User: A phosphate-relaying histidine is the hallmark of HPt domains, and my target is an HPt domain-containing protein from Gammaproteobacteria.

Target: MNTLPARSRSSALFDANRLPQELESDEQALLQSLHEHYQSHISAIILALQKAINIDQNLAGAASLAHSVRASSISIGARRVAELMAELETHSERGDSQTCQQLLAQLEEAWPATCQAMREALM

Starting 67-residue minibinder: SLEEEIRRLEEKIESLEEDYAELSAMLASGDIDPEDARFLRRFIEFLEVALANARRRLRRAKRELAQ

A model of the two together, with the target as the first chain:
Amino acid sequence: MNTLPARSRSSALFDANRLPQELESDEQALLQSLHEHYQSHISAIILALQKAINIDQNLAGAASLAHSVRASSISIGARRVAELMAELETHSERGDSQTCQQLLAQLEEAWPATCQAMREALM
Amino acid sequence: SLEEEIRRLEEKIESLEEDYAELSAMLASGDIDPEDARFLRRFIEFLEVALANARRRLRRAKRELAQ
Repeated sequence: MNTLPARSRSSALFDANRLPQELESDEQALLQSLHEHYQSHISAIILALQKAINIDQNLAGAASLAHSVRASSISIGARRVAELMAELETHSERGDSQTCQQLLAQLEEAWPATCQAMREALM
Repeated sequence: SLEEEIRRLEEKIESLEEDYAELSAMLASGDIDPEDARFLRRFIEFLEVALANARRRLRRAKRELAQ
């Protein structure tokens, strides 16, 4: 089974074009702090989604959790995460538990690669 | 060249200004979780620093070209 080049899939995961070229040291420190804050928050949201969807069957709560990180995900360039959260919100509102479980699994798979892409963008 | 650097800085400033406007509009929307709003304000602070730096470099480069 052949997959697309890692470079093209990293673009779908994380939009590095939203980062300015040639960061000065104060700019790099601020952006690194933003990335770390975002990563810590999304990690907590994923754990809360796991509980809401897989344990509590609280799809209204899952929709709220997914909605709550929309603006930050778009702004930081976490393209795949933003996509998956929008789909999670939609299907949670519809009560489609099976699709929500599938979307959560995709989010869990995409998240480590997104974090790696964010780290590489600042190196 | 200084002319290439000036062009790159002007493009960077334009891109940063677009990002600033986008994030400001998201904040104004009113349908944003408080934690997202806090994140966006911090990102706006970053953009302000980056704009100030790029504008300063542009002014310097234009002065050097005029010499």

How do they meet?

Expert: The binder's first two helices and their connecting loop lie against target helices and the target's L19–E24 loop. All structures and outcomes here are computed, with no experiment to confirm them. Each round is compared with the parent, the best design so far.

User: I can only afford mutations that improve binding. Does D36E+V49T+R57G qualify?

Expert: It doesn't; predicted binding is flat, so the parent stays. On the second helix, E36 keeps aspartate's hydrogen bonds to target A71 and S72 and adds one to the R70 backbone. T49 loosens the packing against target L30, and G57 removes a marginal contact.

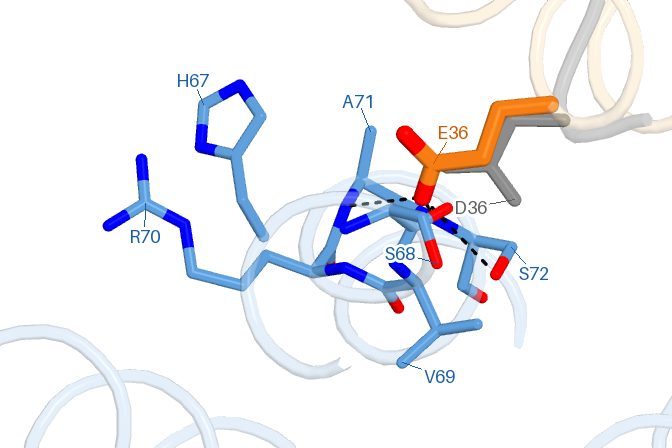
D36E beside target H67–S72, with the old side chain gray, the new one orange and the target blue. Dashes in these pictures mark polar contacts in a single prediction; only those that persist from model to model count as bonds in the text.

User: If we introduce E35S+F43V, should the binder improve?

Expert: No, expect no meaningful change, and the parent stands. S35 almost lets go of target H41. V43 trades phenylalanine's packing on target L34, S75 and I76 for S72. The binder shifts and its K12 finds new backbone partners, which may compensate.

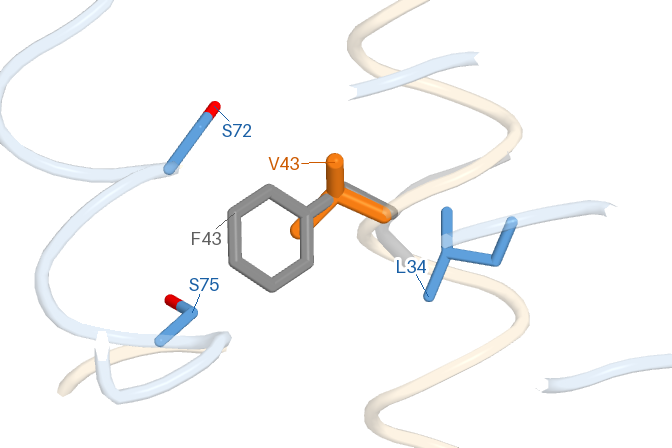
F43V near target L34, S72 and S75, with the old binder laid onto the new pose.

User: Would D36N+F46W hurt the binder's grip?

Expert: Yes, predicted binding weakens sharply. Neutral N36 loses the hydrogen bonds to target A71 and S72, bonding to the S68 backbone instead. Bulkier W46, also on the second helix, loses target P20, L23 and L34 as the binder shifts. Either mutation could be responsible.

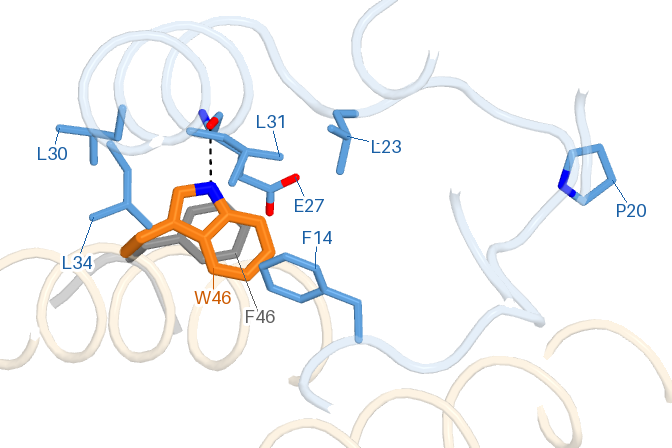
F46W among target P20, L23, E27, L30, L31 and L34.

User: L40S+F43N+R56E: good idea or bad?

Expert: Bad idea; modelled binding drops steeply. S40 leaves target A71, N43 keeps L34 but loses target S75 and I76, and E56 gives up a faint contact. Polar side chains probably suit this largely nonpolar patch poorly.

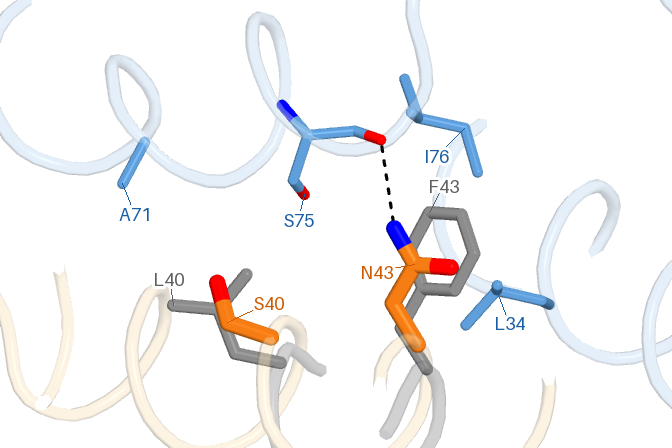
F43N and L40S near target L34, A71, S75 and I76.

User: How does K12L+E22I+F46L compare with the parent?

Expert: It probably underperforms by a wide margin. On the first helix, L12 cannot make lysine's hydrogen bond to the target Q21 backbone, and I22 forfeits the salt bridge to target R18. L46 still meets the target's helical leucines but loses P20 and L23. These losses cannot be weighed separately.

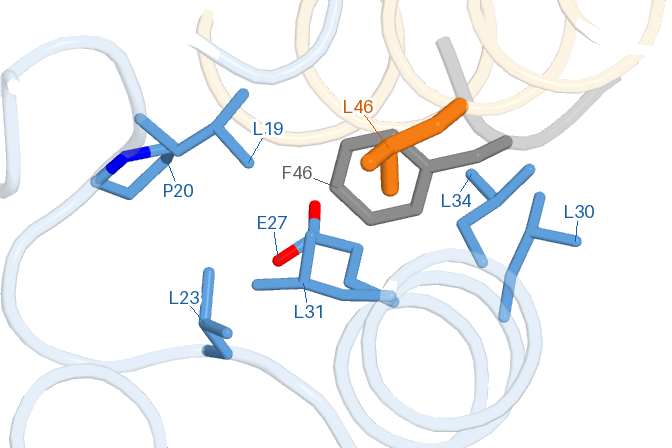
F46L among target L19, P20, L23, E27, L30, L31 and L34.

User: Is D33L+F43L worth paying for?

Expert: No, predicted binding goes down. In the binder's loop, L33 keeps target S68 and adds H67. L43 retains target S75 but exchanges L34 and I76 for L19. Since valine was tolerated at 43 in another combination, the missing ring alone is an uncertain explanation.

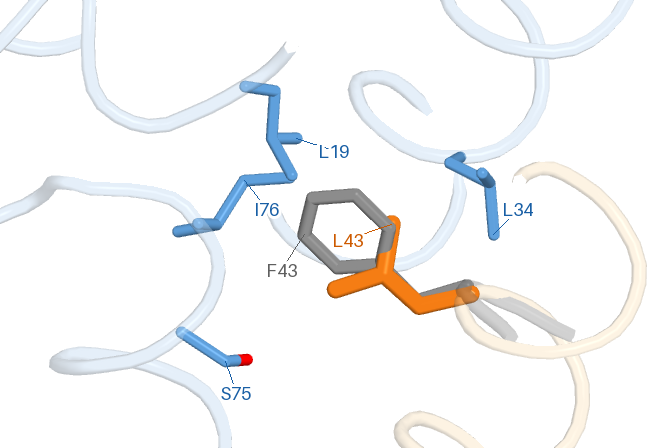
F43L beside target L19, L34, S75 and I76.

User: Should we expect an improvement from E35Q+F39G?

Expert: No, expect a large decline. Binder F39 fits between target L34, H37, Y38, S72 and I76, while glycine only grazes S72. Emptying that pocket and making the helix more flexible are plausible costs, though Q35 also draws away from target H41.

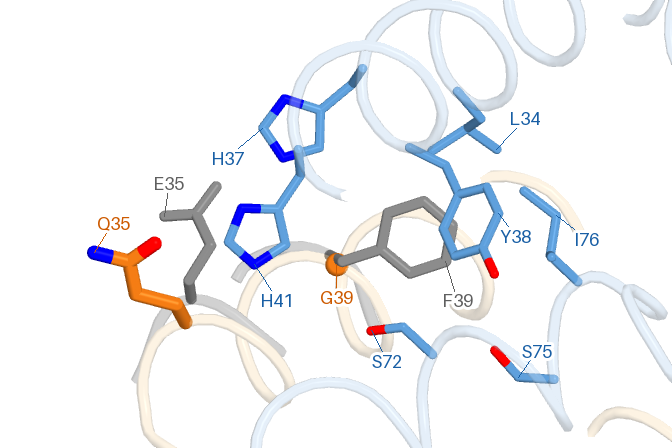
F39G and E35Q near target L34, H37, Y38, H41, S72 and I76.

User: Would L16A+E35D+L40I loosen the binder's hold?

Expert: Yes, it is predicted to weaken binding. A16, on the first helix, no longer reaches target P20, and the shorter D35 scarcely meets target H41. I40 preserves leucine's contact with target A71, so the two shortened side chains look more suspect.

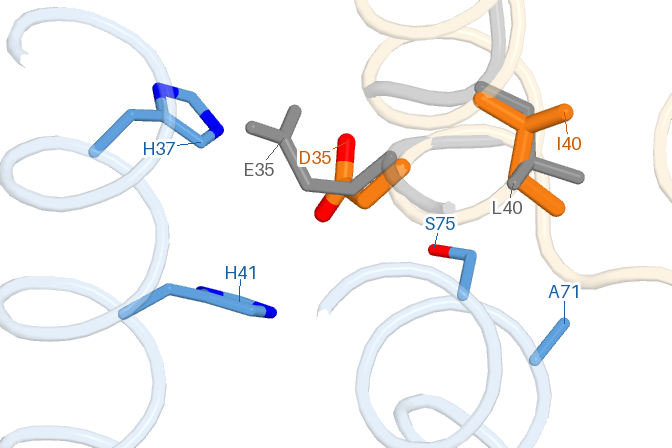
L40I and E35D near target H37, H41, A71 and S75.

User: Is D19N+A50S a good idea?

Expert: Yes, predicted affinity rises, and this becomes the parent. Binder D19, on the first helix, only brushes target R18, whereas N19 hydrogen-bonds to its side chain and backbone. S50, on the second, keeps alanine's packing against target E27 and adds a hydrogen bond. Both may help.

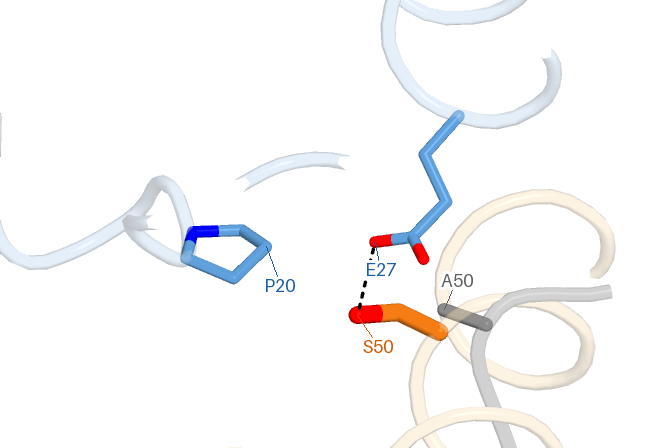
A50S beside target P20 and E27.

User: Evaluate E35S+F39S+F43V against this parent.

Expert: It probably falls short. S35 leaves target H41, and S39 loses the packing around target L34 and Y38. V43 keeps its predecessor's partners. E35S+F43V was neutral earlier, which points toward F39S, although the parent has since changed.

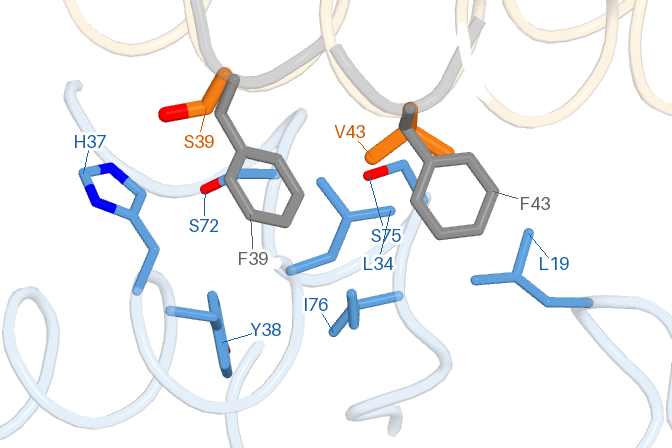
F43V and F39S near target L19, L34, H37, Y38, S72, S75 and I76.

User: Does L16I+I32P+E35K earn a place in my budget?

Expert: It does; predicted binding goes up, making it the new parent. I16 still rests on target P20, and K35 on target H41 despite the reversed charge. P32 settles against target A71, which isoleucine hardly reached, and may stiffen the binder's loop. Binder L47 and S50 also gain target P20, while L40 slips off A71. No single mutation can take the credit.

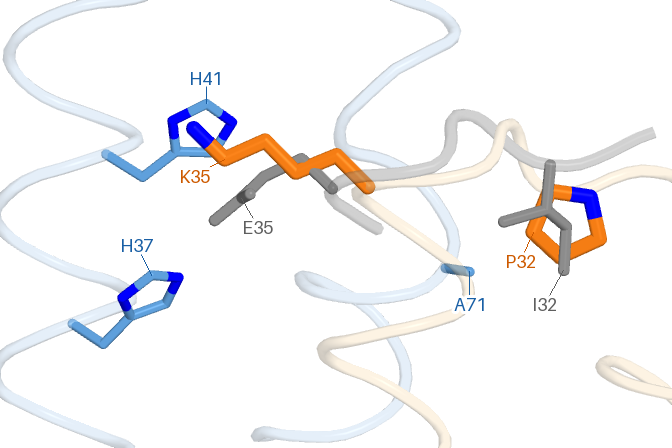
E35K and I32P near target H37, H41 and A71.

User: Would introducing D31L+D33L+S50H improve it?

Expert: No, expect a steep decline. L31 loses the loop's backbone hydrogen bond to target H67, and L33 moves from target S68 to H67. H50 keeps serine's partners, but binder I16 loses target P20. Replacing two loop aspartates with leucines may unsettle the turn.

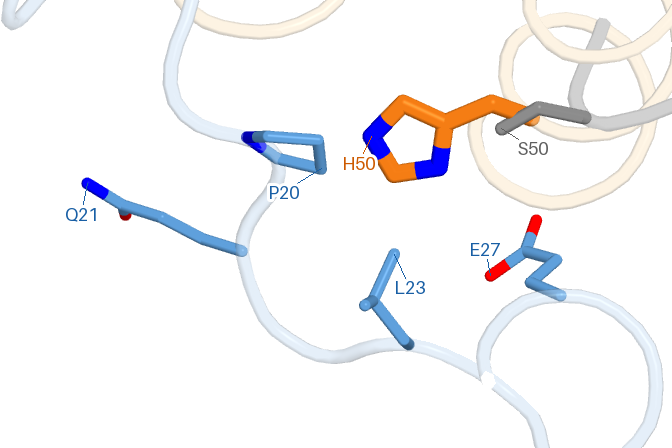
S50H beside target P20, Q21, L23 and E27.

User: Does L23K+R57K harm the grip?

Expert: Yes, modelled binding is far weaker. K23, on the first helix, still meets target S75 but brings positive charge near target R18, which loses its side-chain hydrogen bond with binder N19. That likely repulsion may outweigh K57's new salt bridge to target E24.

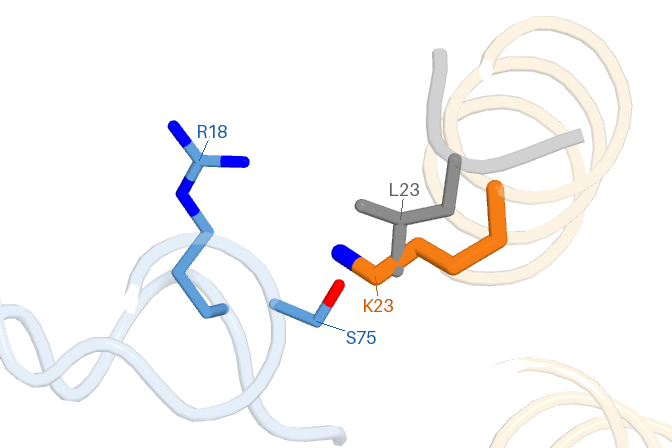
L23K beside target R18 and S75.

User: F39V+L40I: good or bad for binding?

Expert: Bad; predicted binding drops. V39 holds target H37, Y38 and S72 but loses L34 and I76, suggesting it underfills the pocket. I40 packs more closely on target A71 and S72 than leucine does, without rescuing the pair.

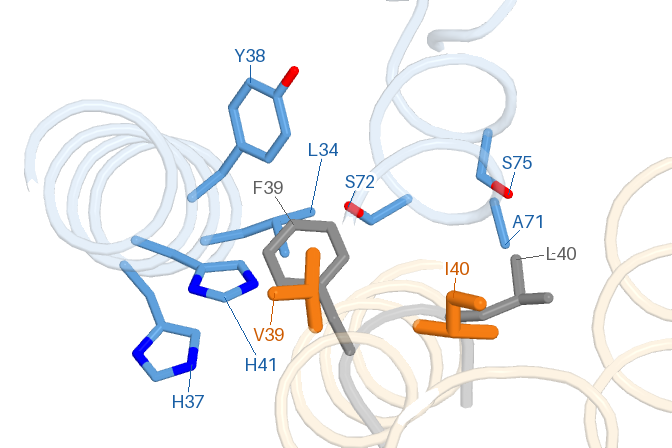
F39V and L40I near target L34, H37, Y38, H41, A71, S72 and S75.

User: How does L23P+F39V measure up?

Expert: It probably trails the parent by far. V39 has the same reduced contacts, and P23 nearly loses leucine's contact with target S75. Proline may distort the first helix, which would explain the larger drop, though L40I is also absent here.

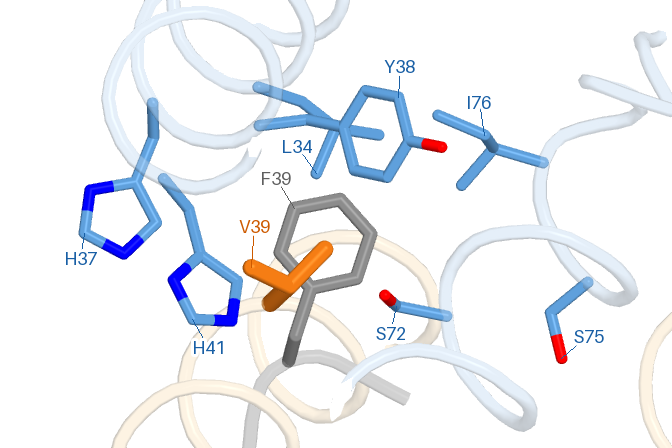
F39V among target L34, H37, Y38, H41, S72, S75 and I76.

User: On my budget, does F46G+S50G+R57K qualify?

Expert: It doesn't; predicted binding falls sharply. G46 leaves the pocket lined by target P20, L23, E27, L30, L31 and L34 nearly empty. G50 keeps only a backbone hydrogen bond to target E27. Both glycines may weaken the helix, and K57's salt bridge to target E24 does not compensate.

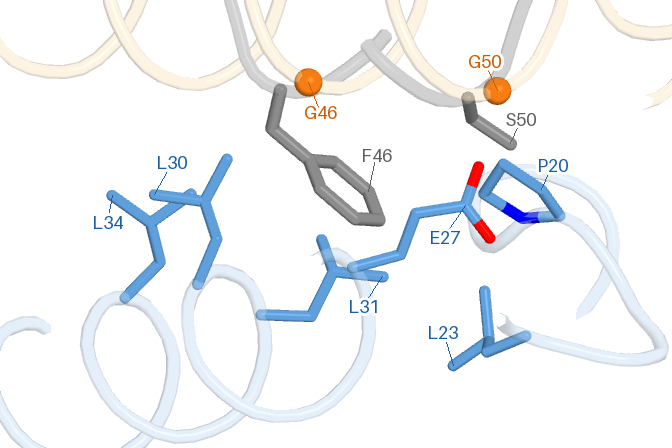
F46G and S50G near target P20, L23, E27, L30, L31 and L34.

User: Which design comes out best, and what does this target want?

Expert: The best carries L16I+D19N+I32P+E35K+A50S. It is predicted to bind far better than the start, with a confidently modelled interface.

Final sequence: SLEEEIRRLEEKIESIEENYAELSAMLASGDPDPKDARFLRRFIEFLEVSLANARRRLRRAKRELAQ

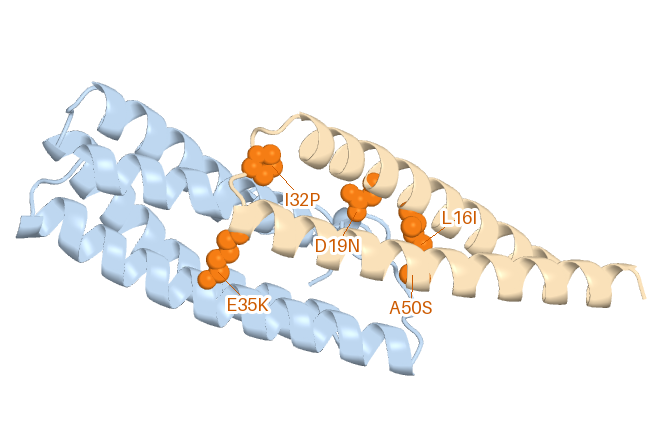
The final complex, with the target pale blue, the binder pale orange and the side chains that differ from the start as orange spheres.

Most mutations come in combinations, so these preferences are inferred. The predictions favor phenylalanine at binder 39, between target L34, Y38 and I76, and at 46, among the target's leucines and P20. They favor nonpolar side chains at binder 16, 23, 40 and 43, with some freedom of size at 43.

Around that core, they favor an acid at binder 36 for the target's R70–S72 backbone, N19 and E22 for target R18, and S50 for target E27. In and beside the binder's loop, they favor P32 between the two aspartates and a long side chain at 35 to reach target H41. They disfavor shrinking 39, resizing 46, positive charge near target R18, and glycine or proline in the contacting stretches of the helices.